The target is a DUF6193 family natural product biosynthesis protein from Streptomyces, possibly a single domain of it.

Target sequence: MERSQEEAWAETLEASRPPHENDWDAAFWPLLEAASHNELFRSMYPWRSMNQFYPSEVDDMRDRHEPFPSIAAGLGGYSVMAHPVTSGILLFETTDPTEAVRFAAEKILRIIGETRHP

The binder is a nanobody of 122 residues, with three variable loops, CDR1 to CDR3, on a supporting framework.

Starting sequence: QVQLQESGGGLVQPGGSLRLSCAASGFTFSEFAMSWVRQAPGEGREWVSSITKRDNTPYYADSVKGRFTIARDNVKNTLYLLMDSLKSDDTAVYYCAKIGLPGRGGRLRVYWGQGTQVTVSS

The site on the target includes a helix running through R102 to T115, the helical residues E39, L40 and S43, and loops around E2, E57 and the tail from R116 to P118. Every structure and every effect on binding described here comes from computation rather than experiment. Each step mutates the parent, meaning the best design so far, and is compared with it.

## Step 1: A33→L

If we introduce A33→L in CDR1, should we expect a better binder? Yes, a large improvement is predicted. Alanine makes no steady contact with the target, whereas leucine reaches target L109. The longer nonpolar side chain probably fills a gap against the helix. Elsewhere, binder R54 gains contact with target E39, and binder R104 with target E2 and R3. This variant becomes the parent.

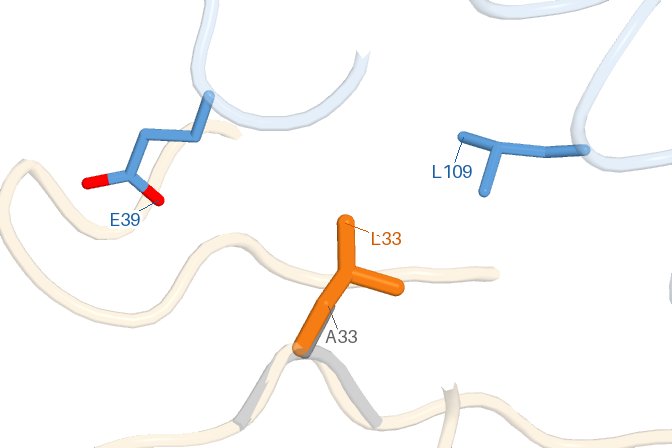
A33→L, with the old side chain in gray, the new one in orange, and target E39 and L109 in blue. Each close-up shows one of several predicted models, with close polar atoms joined by dashes; the text counts only contacts that most of the models share.

## Step 2: I99→D

Would you say that I99→D in CDR3 tends to improve or spoil binding? It is predicted to spoil it badly. Both side chains only graze target I112, and binder R107 even gains a salt bridge to target E57, so the contacts alone do not explain the loss. A likely cause is the cost of placing a charge, which prefers water, beside a nonpolar surface. The parent keeps I99.

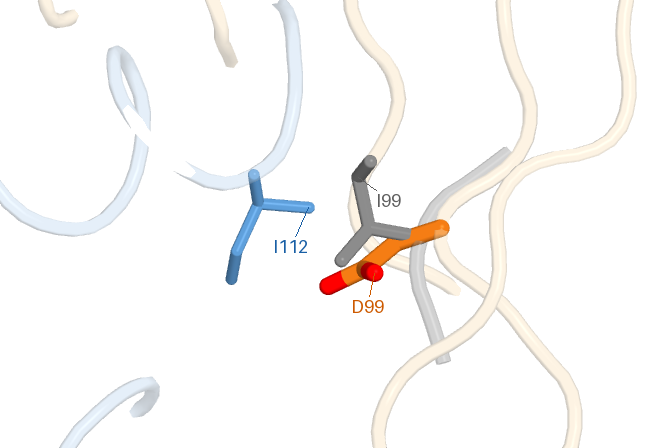
I99→D beside target I112.

## Step 3: R104→Q and L108→F

Are R104→Q and L108→F, both in CDR3, tolerated without loss of affinity? Yes, and predicted affinity even improves. Arginine lies against target E2, R3 and S4, while glutamine only brushes target E2, S4 and Y45. Leucine touches target I112 and makes backbone hydrogen bonds to target E57 and R116. Phenylalanine loses the bond to R116 but spreads across target L40, M44, E57 and I112, a largely nonpolar patch that should suit a broad ring.

Binder I99 also settles against target I112, and binder R45 and R109 gain hydrogen bonds to the target backbone. This step alone cannot divide the credit, and both mutations pass into the new parent.

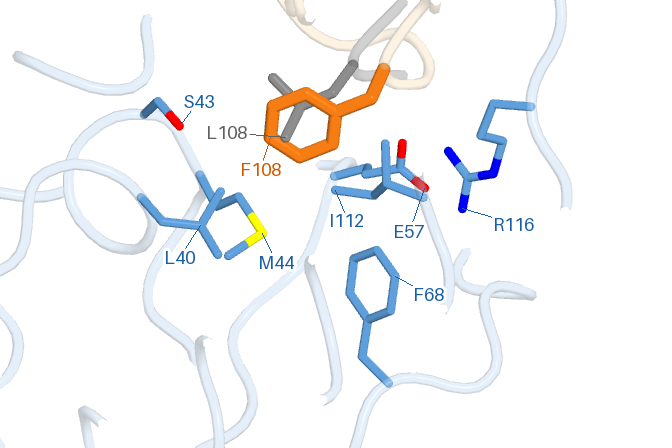
L108→F among target L40, S43, M44, E57, F68, I112 and R116.

## Step 4: Q104→R

Does Q104→R strengthen or weaken the complex? In the prediction, it does neither. The restored arginine replaces glutamine's faint contacts with packing against target E2 and S4, a hydrogen bond to the E2 backbone and a salt bridge to target E7. Meanwhile, binder R109 loses its hold on target P118.

The parent keeps Q104. Since undoing this mutation matters so little, the gain in step 3 most likely comes from L108→F.

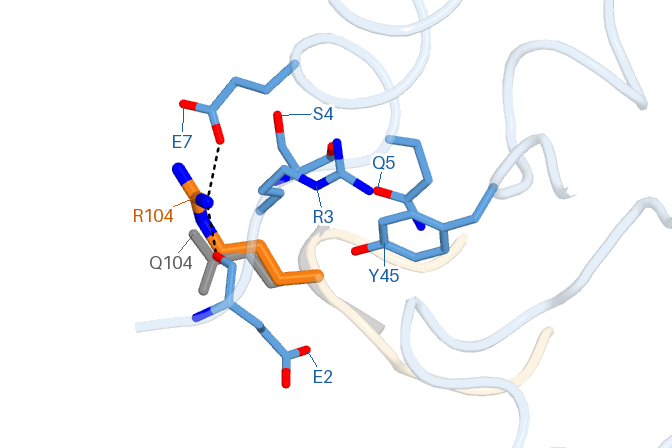
Q104→R near target E2, R3, S4, Q5, E7 and Y45.

## Step 5: K53→Y

How does K53→Y in CDR2 stack up against the parent? Predicted binding is roughly level. Both residues hydrogen bond to target E39 through their backbone, and tyrosine also leans on that glutamate. A ring resting on a charged side chain may simply offer little reward. The mutation is not kept.

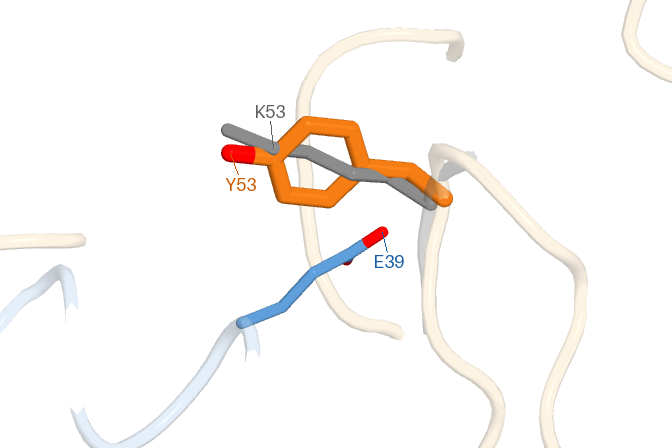
K53→Y beside target E39.

## Step 6: T52→R

Should we expect an improvement from T52→R in CDR2? No, expect a steep decline. Threonine sits against target E39, but the arginine variant cannot be placed reliably on the target, so its contacts are unknown. Although a positive charge near glutamate sounds attractive, there may be too little room for so long a side chain. The parent keeps T52.

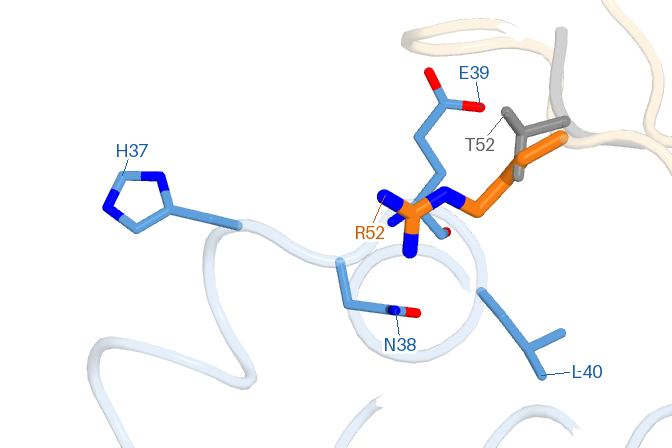
T52→R laid onto the parent's pose, with target H37, N38, E39 and L40.

## Step 7: T52→I and I99→W

Do T52→I in CDR2 and I99→W in CDR3 together tend to help or harm binding? They are predicted to harm it greatly. Isoleucine at 52 touches target E39 as threonine does, and tryptophan at 99 adds target L109 to the existing contact with I112. However, binder K53 loses its backbone bond to target E39, and binder R109 lets go of target P118.

Extra bulk may shift the neighboring loops, though neither mutation can be blamed alone. The parent is unchanged.

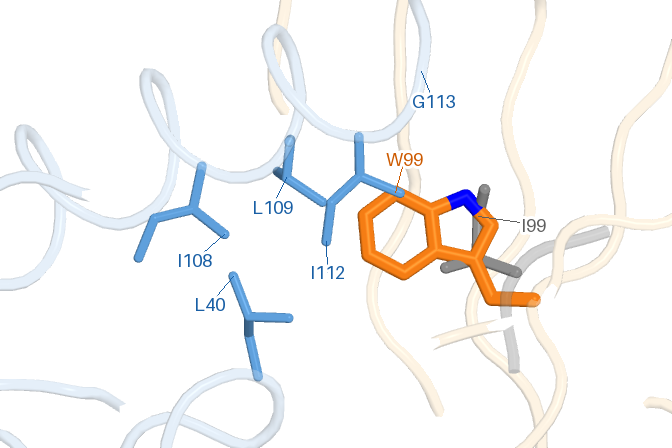
I99→W among target L40, I108, L109, I112 and G113.

## Step 8: L33→K

Can CDR1 take L33→K without losing affinity? No, predicted affinity falls sharply. Leucine rests on target L109, while the lysine variant yields no trustworthy arrangement of the complex. With alanine also faring much worse than leucine, the position appears to need both reach and nonpolar character. Lysine has the reach but ends in a charge. L33 stays.

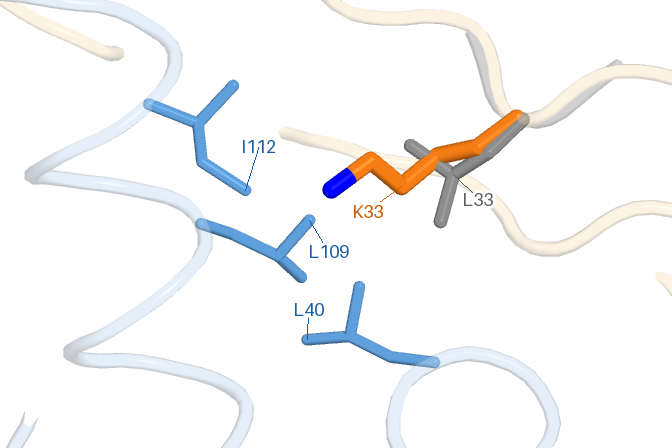
L33→K laid onto the parent's pose, with target L40, L109 and I112.

## Step 9: G103→H and R107→Y

Do G103→H and R107→Y in CDR3 make the complex stronger or weaker? Neither, by the computed result. Glycine has no steady contact, and histidine only skims target Q5. Arginine touches target E57 and R116, placing two positive charges close together. Tyrosine removes that pairing, lies against target E57 and V58, and hydrogen bonds to the backbone of target D63. These changes bring no evident net benefit, and neither mutation is kept.

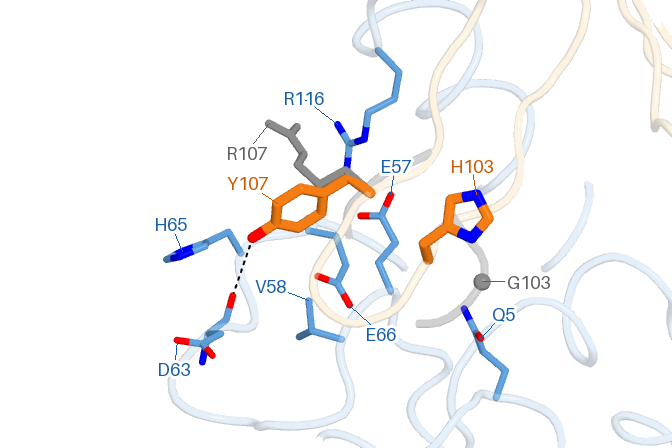
R107→Y and G103→H with target Q5, E57, V58, D63 and R116.

## Step 10: K53→A

Where does K53→A in CDR2 stand relative to the parent? Ahead of it in predicted binding. The backbone hydrogen bond to target E39 survives and no other contact changes, so the contacts do not explain the gain. Perhaps a small side chain lets the loop sit more easily than either lysine or tyrosine does. This variant becomes the parent.

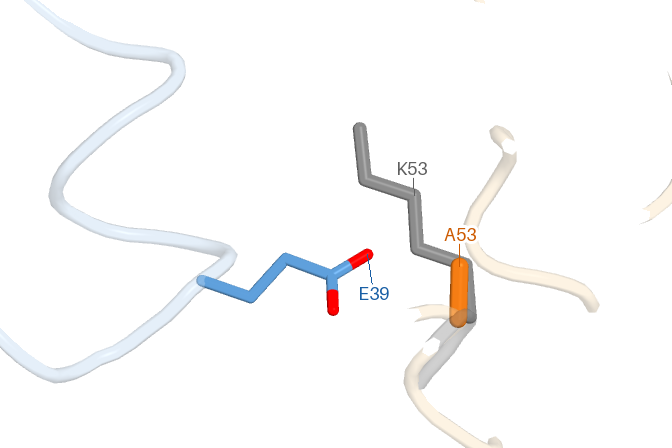
K53→A beside target E39.

## Step 11: G106→Y

If we put G106→Y into CDR3, should the binder improve? No, expect no meaningful change. Glycine is only just in touch with target E57 and V58, and tyrosine merely grazes E57. Binder Q104 gains a backbone bond to target E2, but the new ring seems to find no surface to cover. The parent keeps G106.

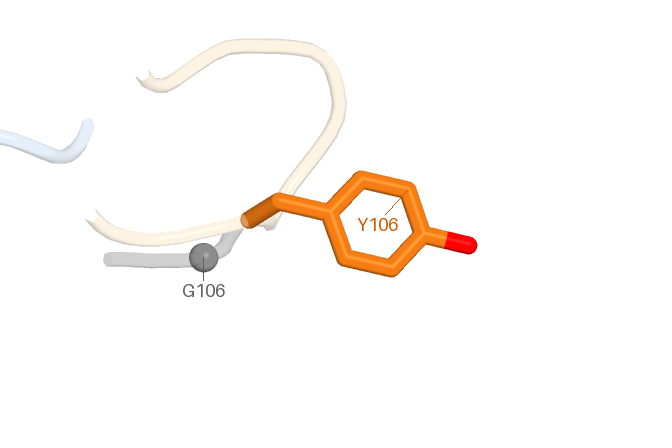
G106→Y, with no target residue close enough to be drawn.

## Step 12: R54→N

Can you tell whether R54→N in CDR2 improves or spoils binding? In the model, it seems to do neither. Asparagine retains the backbone bond to target E39 and also presses against that residue. Binder T52 loses its contact with E39, while binder D55 no longer holds a like charge close to it. These shifts may offset one another, and R54 stays.

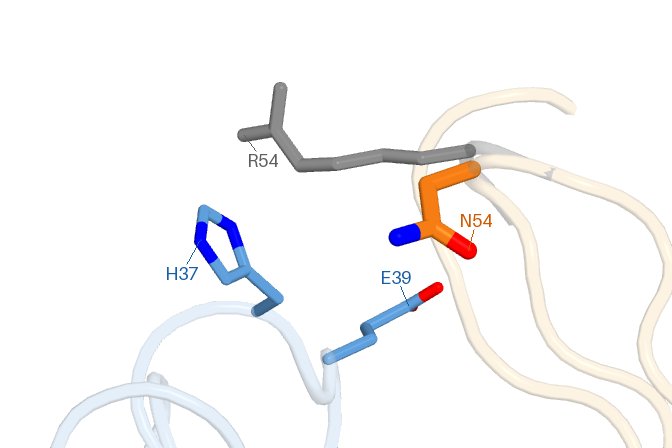
R54→N near target H37 and E39.

## Step 13: Q104→H and R107→Y

Does CDR3 tolerate Q104→H with R107→Y? Yes, with predicted affinity essentially unchanged. Histidine gives up glutamine's hydrogen bond to the target E2 backbone, keeps touching E2 and adds target S4. Tyrosine stays against target E57 but leaves target R116. As in steps 4 and 9, these positions appear permissive. The pair is not carried forward.

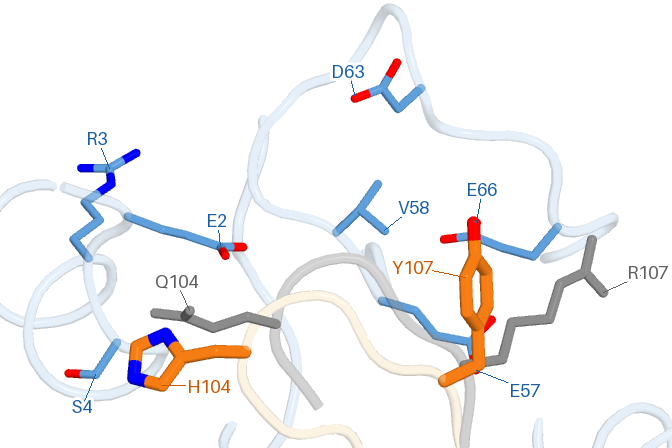
R107→Y and Q104→H with target E2, R3, S4, E57, V58, D63 and E66.

## Step 14: F108→L and R109→Q

Do F108→L and R109→Q in CDR3 strengthen or weaken the complex? They are predicted to weaken it. Phenylalanine covers target L40, M44, E57, F68 and I112. Leucine reaches only M44 and E57 of these, although it adds a backbone bond to target R116. Glutamine loses arginine's contact with target P118, and binder V110 and Y111 lose contact with target I112 and P118, respectively.

Poorer coverage of the nonpolar patch would agree with steps 3 and 4, but R109→Q may contribute too. The parent keeps both of its residues.

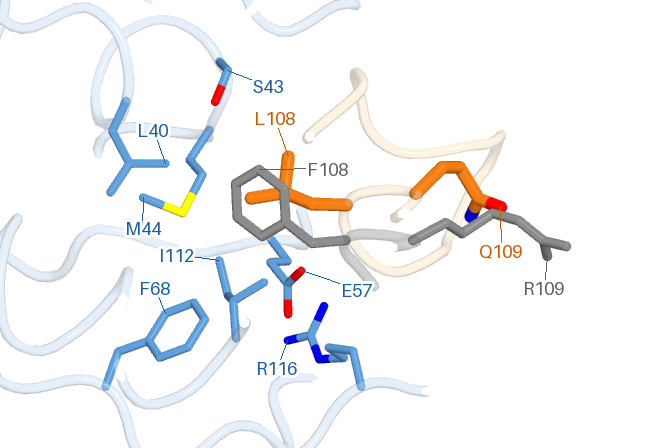
F108→L and R109→Q with target L40, M44, E57, F68, I112 and R116.

## Step 15: Y111→F

How does Y111→F in CDR3 compare with the parent? The two are about even in predicted binding. Either ring rests on target P118, suggesting that tyrosine's hydroxyl group adds little. Y111 stays.

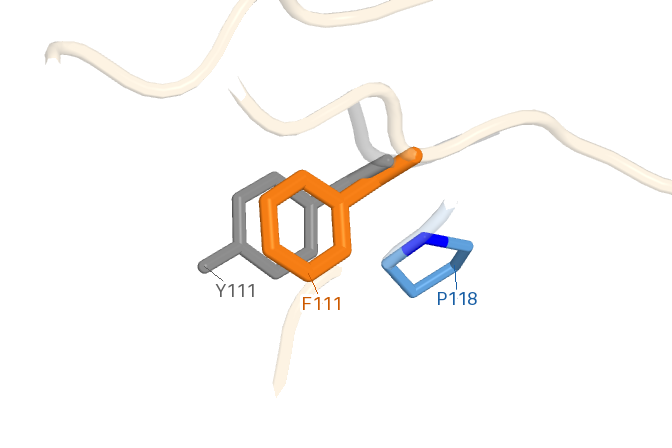
Y111→F beside target P118.

## Step 16: R54→S

Should we expect R54→S in CDR2 to improve the binder? No, little change is predicted. Serine keeps the backbone bond to target E39 and adds a side-chain hydrogen bond to it, while binder R45 loses contact with target E114. Arginine, asparagine and serine all fare alike, so their shared backbone bond may matter more than the side chain. The parent keeps R54.

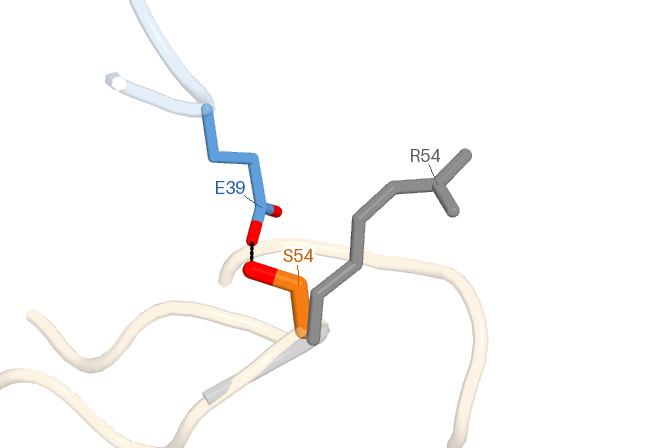
R54→S beside target E39.

## What the predictions favor

The best design overall is the variant from step 10. It carries A33→L, K53→A, R104→Q and L108→F, and is predicted to bind far better than the start, with a confidently modelled interface.

Final sequence: QVQLQESGGGLVQPGGSLRLSCAASGFTFSEFLMSWVRQAPGEGREWVSSITARDNTPYYADSVKGRFTIARDNVKNTLYLLMDSLKSDDTAVYYCAKIGLPGQGGRFRVYWGQGTQVTVSS

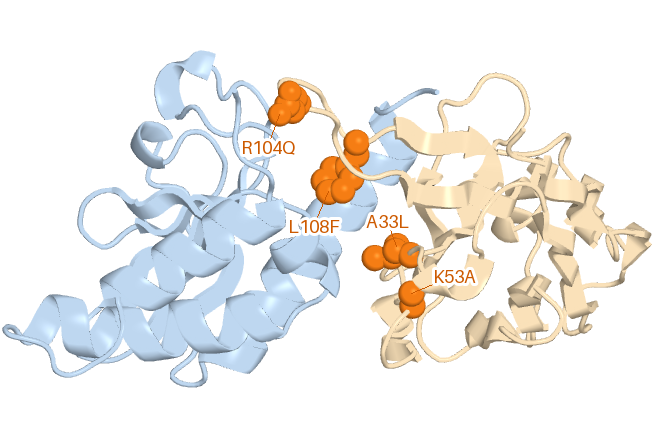
The final complex, with the target in pale blue, the binder in pale orange and the side chains that differ from the start as orange spheres.

Above all, the predictions favor well-fitted nonpolar side chains over the target's hydrophobic surface: leucine at binder position 33 against target L109, isoleucine at 99 against target I112, and phenylalanine at 108 across target L40, M44, F68 and I112. Binder V37, R45, W47, Y59 and W112 line the target's helix and tail, and binder K65 pairs with target E106, though no step tests their importance.

Beside target E39, the predictions favor a compact CDR2, with threonine at 52, alanine at 53 and the backbone hydrogen bonds intact. Binder positions 54, 103, 104, 106, 107 and 111 accept the alternatives tried, and extra polar contacts there bring no clear gain. The changes to avoid are a charge at 33 or 99, a smaller side chain at 33 or 108, arginine at 52, and isoleucine at 52 combined with tryptophan at 99.